# An antibody Fv against a DUF4367 protein from Araneus ventricosus

An aspartate near the C-terminus of the target draws hydrogen bonds from both chains of the starting antibody. It belongs to a site made of two helical stretches and the loop between them, on a DUF4367 domain-containing protein from the spider Araneus ventricosus. The structures here are computed, so every effect on binding is a prediction rather than a measurement.

Target sequence: MDISIEKLNANNYSTWKEDDKVVLREKGSWRIITEEEKVPNKLSGIEGEEVRTYQKLLKDYNLRKDRAYSVIYLSSEKEYRLLIAGIEDPVKAWKILEDVM

Starting Fv: VH: EVQLVESGGGLVQPGGSLRLSCAASGFTFSSPFMHWVRQAPGKGLEWVAYINLKNGRTSYADSVKGRFTISADTSKNTAYLQMNSLRAEDTAVYYCARNGNIYIPGFAYWGQGTLVTVSS VL: DIQMTQSPSSLSASVGDRVTITCRASQSIDILLAWYQQKPGKAPKLLIYSATTLQSGVPSRFSGSRSGTDFTLTISSLQPEDFATYYCQQYWPYPLTFGQGTKVEIK

In silico complex, binder last:
């Protein structure tokens, strides 16, 4: 289902923030933004199936982190996209928008 | 034409106070930030503080927390730096600086600076 | 706090030389880095923001690059007006921090 929210502009940060939080939760990405979910740790000494399990967890985490950035970017008007353009870390992108707004 | 002009610098004894002003003119504003950056004689640049003129948020370098207060009067397009409990290491040229617009994060606009000398 | 370690502290070069200045962040700052030029008695001038984006009016001989937490300012062919001190700056998170500067002198 496509979720349509008003893009971030000069006047709507409070509403946009709450709407974007809902979208980020739906994508499983909000706890990455709040840093409550950390990047998976590779435990020393693991081999075989344990390495493959770690790799799956890391791949899933990175996918949801990329989706978090995409949600923030695509839900922003042009001026705010330019502000965060090229940033790799969605946590930093989110906090920069919070600081500006 | 965009200008930032600092004023209020001078000679002050340790423990004293001084208030700097940064008057902005010629702006068509899109960035809400005003920063203070200082440079001790012969030394590098040190960020001091900022204020977000839209929402009043501030942040300070650890070296000045509790002693300096940044504020603004938006009706006068002026930011202020109240400096209390001054120390010899606060001796510097103080610049005010601003972003160009909301999407240019670097400091595109600088004043020419005002000298603060803290000496017995 | 994030420390910005700039190297070299100074260098001597001739007109026409390729000059490279390096800045290392103590932890990830993403692309959130600016470069400034400062001449004696003058305020700093913004050269580059977002690690690689050239500020309007800055000559194309200036360029920025990034590899992880290592950032580089390159002047492809040094001109007489480029003898100055250069600073890197991380501009998020707070507190904002500058490198200690690199003085580029005439050889």
């Amino acid at each position: 289902m496509d979720i349509s929210i008003e893009k971030l502009n000069a006047n709507n940060y409070s509403t946009w923030k709450e709407d974007d939080k809902v979208v980020l939760r739906e994508k499983g990405s909000w706890r990455i933004i709040t840093e409550e979910e950390k990047v998976p740790n590779k435990l020393s000494g693991i081999e075989g199936e344990e390495v493959r399990t770690y790799q799956k967890l890391l791949k899933d985490y990175n996918l949801r982190k990329d989706r978090a950035y995409s949600v923030i970017y695509l839900s922003s008007e042009k001026e705010y996209r330019l502000l965060i353009a090229g940033i790799e870390d969605p946590v930093k992108a989110w906090k920069i928008l919070e600081d500006v707004m | 034409e965009v200008q930032l002009v600092e004023s209020g610098g001078g000679l002050v004894q340790p423990g004293g106070s001084l208030r700097l002003s940064c008057a902005a003119s010629g702006f068509t504003f899109s960035s809400p930030f005003m920063h203070w950056v200082r440079q001790a004689p012969g030394k590098g640049l040190e960020w001091v503080a900022y204020i977000n003129l839209k929402n009043g948020r501030t942040s300070y370098a650890d070296s000045v927390k509790g002693r300096f207060t940044i504020s603004a009067d938006t009706s006068k397009n002026t930011a202020y730096l109240q400096m209390n409990s001054l120390r010899a290491e606060d001796t510097a040229v103080y610049y005010c600086a601003r972003n160009g617009n909301i999407y240019i994060p670097g400091f595109a606009y600088w004043g020419q600076g005002t000298l603060v000398t803290v000496s017995s | 706090d994030i420390q910005m370690t700039q190297s070299p502290s100074s260098l001597s070069a001739s007109v026409g030389d390729r000059v490279t200045i390096t800045c290392r962040a103590s932890q990830s700052i993403d692309i959130l880095l600016a470069w400034y030029q400062q001449k004696p008695g003058k305020a700093p001038k913004l050269l580059i923001y977002s690690a690689t984006t050239l500020q309007s009016g800055v000559p194309s001989r200036f360029s920025g690059s990034r590899s992880g937490t290592d950032f580089t300012l390159t002047i492809s062919s040094l001109q007489p007006e480029d003898f100055a001190t250069y600073y890197c700056q991380q501009y998020w998170p707070y507190p904002l921090t500058f490198g200690q500067g690199t003085k580029v002198e005439i050889k």

The prefixes H: and L: mark the binder's heavy and light chains, each numbered sequentially. Residues without a prefix, such as that aspartate, D99, belong to the target. Each round modifies the best design so far.

## CDR-H3 and the helix from E79 to L83

Round 1 makes the swap H:P105L, replacing a proline that has no steady contact with the target. The swap is predicted to be favorable for binding and is carried forward. Leucine packs against L83, while the contact with E79 passes from H:Y103 to H:I102. The longer nonpolar side chain probably covers hydrophobic surface that proline cannot reach.

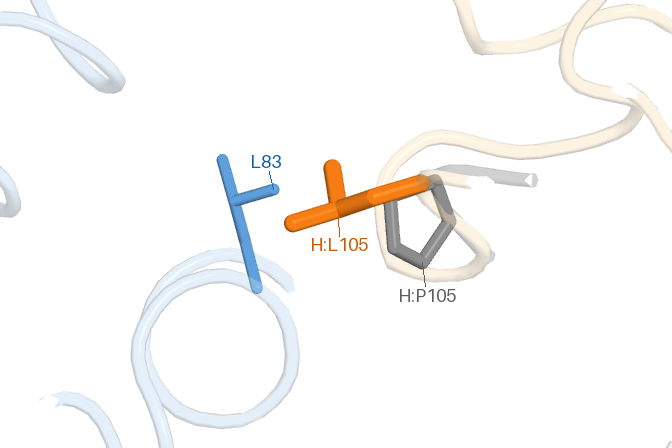
H:P105L beside L83, with the old side chain in gray, the new one in orange and the target in blue. These views use one predicted model apiece and draw its polar contacts as dashes; only those that persist from model to model count as bonds in the text.

Round 2 combines H:I102V/H:L105P, at residues that rest on E79, Y80 and V100 and on L83, respectively. With the pair introduced, predicted affinity falls sharply, and no reliable binding pose emerges. Both swaps remove nonpolar bulk, which may leave the loop too little to grip with, though their separate effects are unknown.

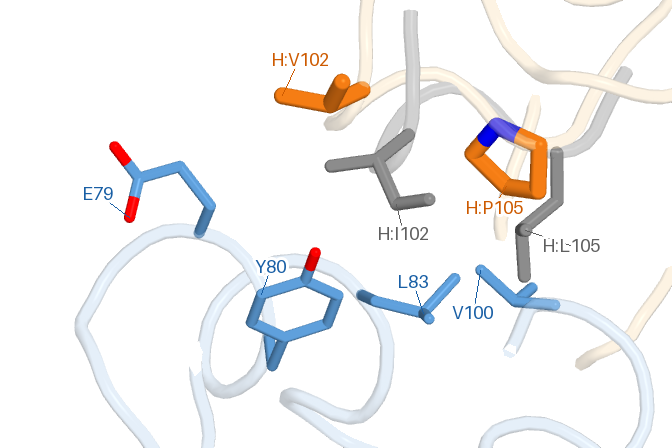
H:I102V/H:L105P laid onto the earlier design's pose, with E79, Y80, L83 and V100.

Round 3 tries H:I102L on the same isoleucine, which touches E79, Y80 and V100. This variant is expected to bind more strongly and becomes the best design so far. Leucine packs on E79 and Y80 and adds no new partner. As the two side chains are isomers, the gain may come from moving the branch away from the backbone.

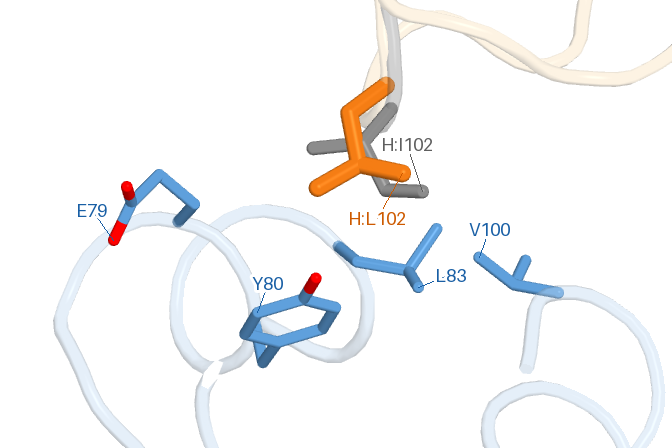
H:I102L with E79, Y80, L83 and V100.

Round 4 introduces H:F107A, removing a ring that makes no lasting contact with the target. The swap is predicted to be about neutral for binding and is not kept. Alanine also stays clear of the target, so the interface seems not to depend on this side chain.

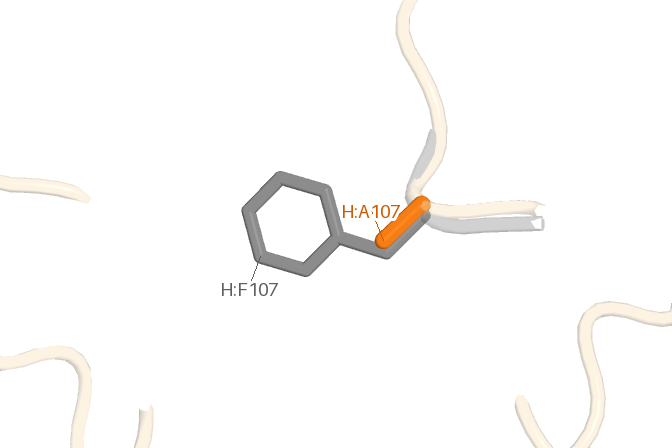
H:F107A, with no target residue close enough to be drawn.

Round 5 pairs H:L102Q/L:S28D. The leucine packs on E79 and Y80, while the serine, in CDR-L1, only grazes K92. With these swaps, computed affinity falls. Glutamine merely brushes L83, and the aspartate forms a salt bridge with K92 but sits near the like-charged D89. Elsewhere, H:Y103 leaves L82, H:I104 meets I96, and L:W92 replaces H:Y50 and L:Y94 in hydrogen bonding to D99. Lost packing, charge repulsion or both could be responsible.

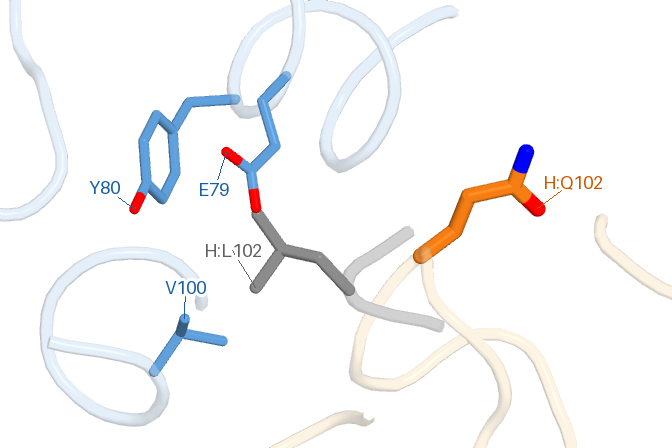
H:L102Q with E79, Y80 and V100.

## CDR-L1 and the loop around I87

Round 6 makes L:L32G, at a leucine that packs on I87 and I96. The variant is expected to bind far more weakly than the best design so far, and it has no dependable pose. Glycine probably leaves a gap against the two isoleucines and may also loosen the binder's loop.

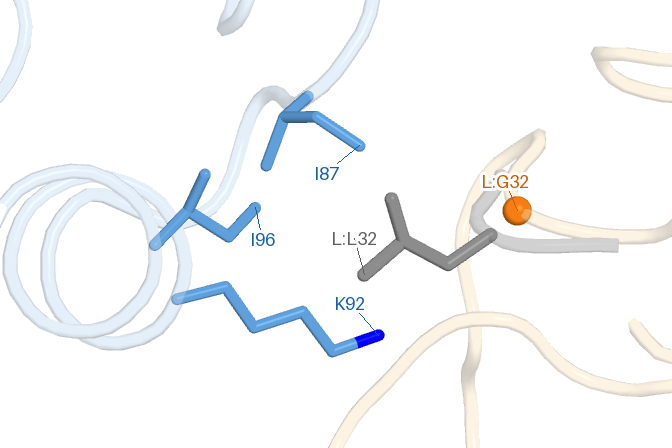
L:L32G with I87, K92 and I96.

Round 7 tests L:I29V, where the isoleucine makes only glancing contact with K92. The swap is roughly neutral for predicted binding, and isoleucine stays. Valine touches K92 just as lightly, and its similar branched, nonpolar shape presumably does the same job.

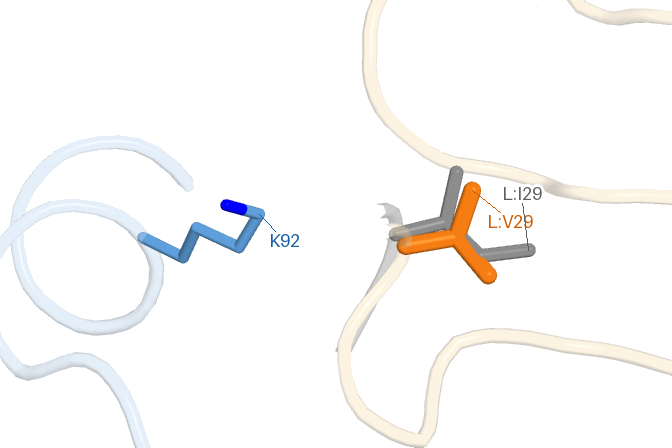
L:I29V near K92.

Round 8 combines L:D30T/L:I31Y. The aspartate packs on I87, E88 and K92 and hydrogen bonds to the backbone of E88 and D89, despite the nearby negative charge of E88. The isoleucine lies on G86 and I87. With both replaced, predicted affinity drops steeply and the pose becomes uncertain. Lost hydrogen bonds or crowding by the tyrosine could explain this, but the round cannot separate them.

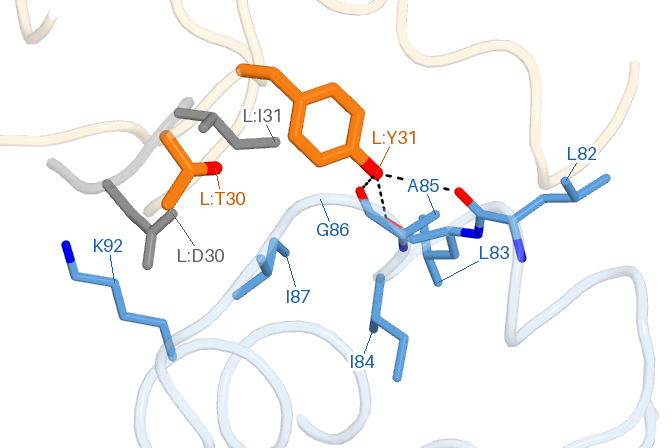
L:D30T/L:I31Y with the stretch from L82 to I87, and K92.

## Around D99, Y80 and K92

Round 9 brings in H:F33L/L:Y94R. The phenylalanine packs on D99 and V100, and the tyrosine both packs on D99 and hydrogen bonds to it. The variant will presumably bind much more weakly, according to the prediction. Arginine forms a salt bridge with D99, but leucine scarcely reaches that residue. H:R57 also loses its bond to the D99 backbone, and H:L102 leaves E79. An exposed charge pair seems a poor substitute for two fitted rings.

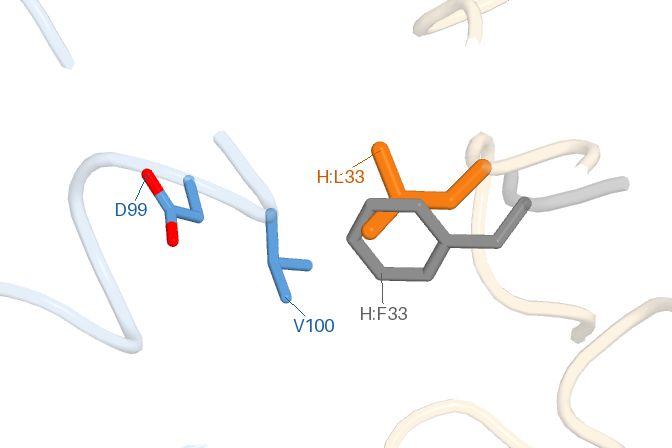
H:F33L with D99 and V100.

Round 10 makes L:D30T alone, at the aspartate that bonds to the backbone of E88 and D89. The swap is predicted to be strongly unfavorable for binding, with no convincing pose. It is therefore enough to produce a loss like that in round 8, and L:I31Y remains unjudged. Backbone NH groups suit a carboxylate, and those bonds likely outweigh any repulsion from E88.

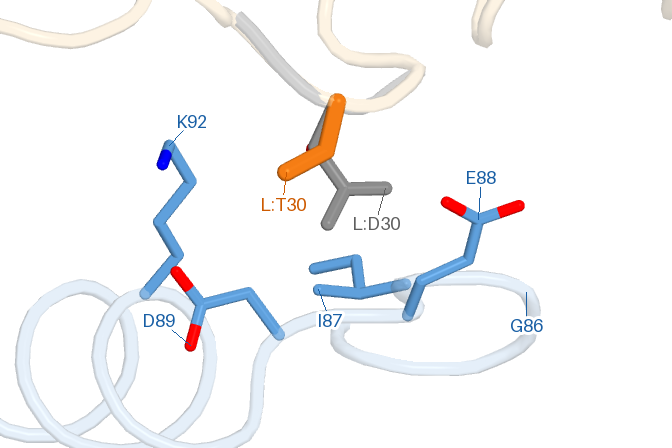
L:D30T laid onto the earlier design's pose, with G86, I87, E88, D89 and K92.

Round 11 tries H:L102Y, at the leucine lying against E79 and Y80. With tyrosine introduced, modeled affinity falls. The ring keeps E79 but loses Y80. H:I104 gains I96, while D99 loses its bond to H:Y50 and its packing with L:Y94. Taken with the earlier swaps here, this suggests a spot that suits a nonpolar side chain of leucine's size and shape.

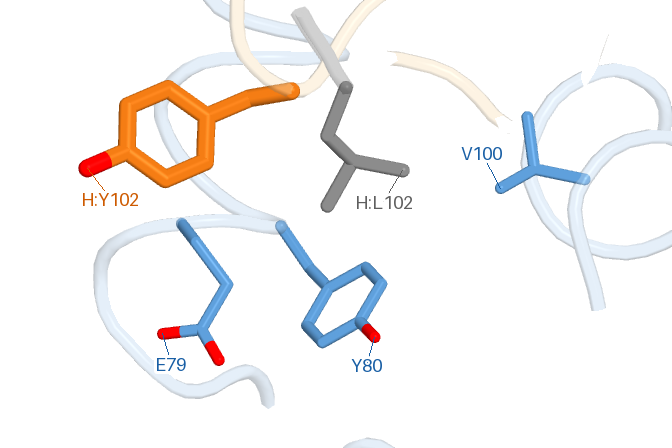
H:L102Y with E79, Y80 and V100.

Round 12 makes L:I29S, again at the isoleucine that just reaches K92. The variant is expected to show far weaker binding, and its pose cannot be placed reliably. So slight a contact does not explain the loss. Since valine is tolerated, this position probably needs a hydrophobic side chain to support CDR-L1 from within.

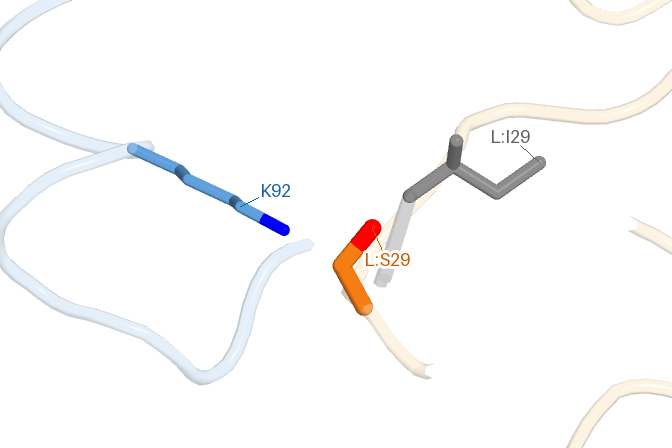
L:I29S near K92.

Round 13 tests L:S28N, at the serine on the fringe of K92. The swap is predicted to be about neutral for binding and is not adopted. Asparagine makes the same faint contact, which suggests that either small, uncharged polar residue will serve at this edge.

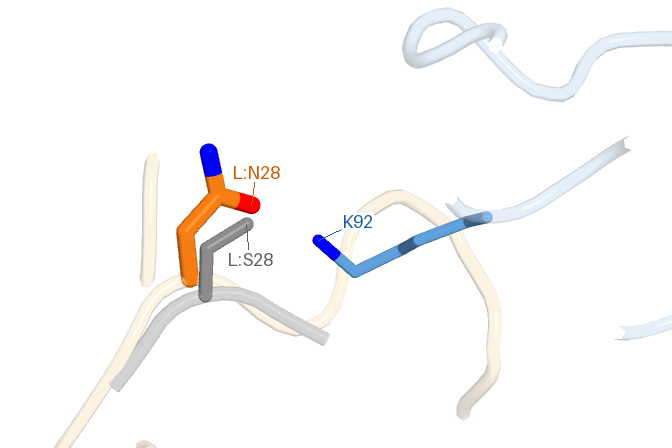
L:S28N near K92.

## CDR-H1, CDR-H2 and the target's C-terminus

Round 14 pairs H:F33W/H:R57K. The phenylalanine covers D99 and V100, and the arginine hydrogen bonds to the backbone of E98 and D99. With the pair introduced, predicted affinity falls. Tryptophan keeps both packing partners and adds a hydrogen bond to D99, but lysine only skims E98 and D99, and L:Y94 stops packing on D99. Arginine's broad head may serve the backbone carbonyls better, though the larger ring could also be at fault.

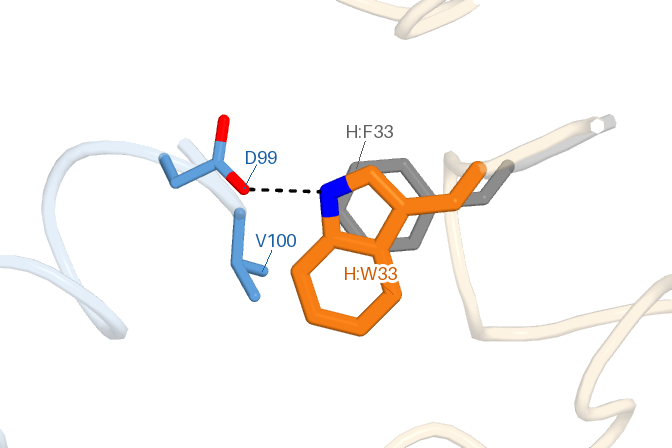
H:F33W with D99 and V100.

Round 15 introduces H:N52R, replacing an asparagine that hydrogen bonds to the D99 backbone. This variant is expected to bind much more weakly than the best design so far. Arginine bonds to the backbone of D99, V100 and M101, yet H:Y50 loses its bond to D99 and H:R57 its bond to E98. The long, charged side chain probably disturbs its neighbors at a cost that the new bonds do not repay.

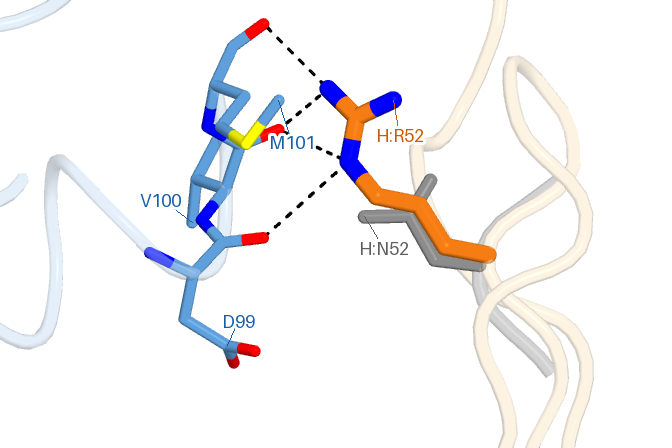
H:N52R with D99, V100 and M101.

Round 16 makes H:P32I, at a proline in marginal contact with V100. The swap is close to neutral for computed binding, and proline is retained. Isoleucine has no consistent contact with the target, so its extra bulk apparently goes unused.

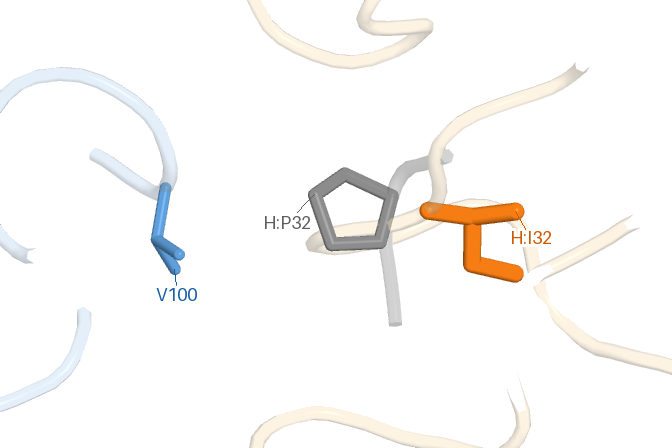
H:P32I near V100.

Round 17 combines H:Y50H/H:N55S. The tyrosine hydrogen bonds to D99, and the asparagine lightly touches D99 and M101. With both introduced, predicted affinity rises, and the pair is carried forward. Histidine makes no steady contact and serine only grazes M101, so the contacts do not explain the gain, and neither swap can take the credit alone. The tyrosine's bond to D99 does appear dispensable.

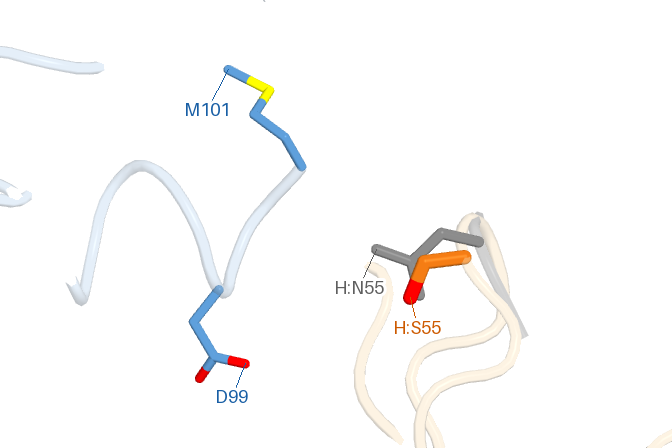
H:N55S with D99 and M101.

## What the target asks of a binder

The best design overall carries H:Y50H/H:N55S/H:I102L/H:P105L. It is predicted to bind far better than the starting Fv, with moderate confidence in the modeled interface.

Final Fv: VH: EVQLVESGGGLVQPGGSLRLSCAASGFTFSSPFMHWVRQAPGKGLEWVAHINLKSGRTSYADSVKGRFTISADTSKNTAYLQMNSLRAEDTAVYYCARNGNLYILGFAYWGQGTLVTVSS VL: DIQMTQSPSSLSASVGDRVTITCRASQSIDILLAWYQQKPGKAPKLLIYSATTLQSGVPSRFSGSRSGTDFTLTISSLQPEDFATYYCQQYWPYPLTFGQGTKVEIK

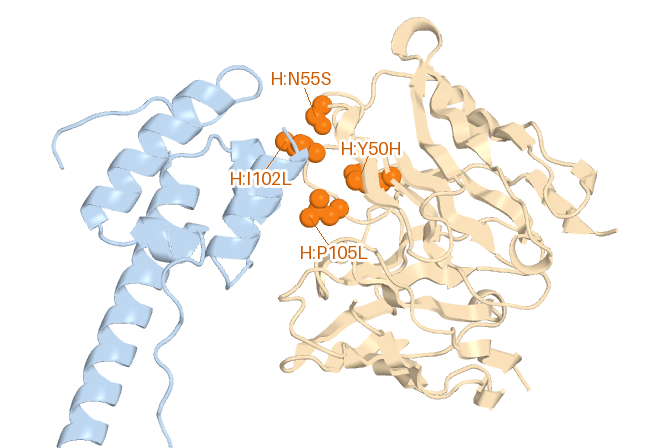
The whole final complex, with the target in pale blue, the binder in pale orange and the side chains that differ from the start as orange spheres.

The predictions favor leucine-sized nonpolar packing on the helices: H:L102 against E79, Y80 and V100, H:L105 against L83, and L:L32 against I87 and I96. At the target's loop, they favor the carboxylate of L:D30 bonding to the backbone of E88 and D89, with a branched hydrophobic residue at L:29 as likely support. H:Y103 on L82 and L83, L:W92 on K92, K95 and I96, and the L:R66 salt bridge to E88 complete this side, though none is tested by a swap.

Around D99, the predictions favor a compact H:N52 for the backbone bond and the pairing of H:H50 with H:S55. They also favor keeping the rings of H:F33 and L:Y94 and the long reach of H:R57, although that evidence comes only from double swaps.

They argue against glycine at L:32, serine at L:29, threonine at L:30, tyrosine at H:102 and arginine at H:52. They also caution against trading a well-fitted contact for an extra salt bridge or hydrogen bond, which repeatedly accompanies weaker predicted binding on this target.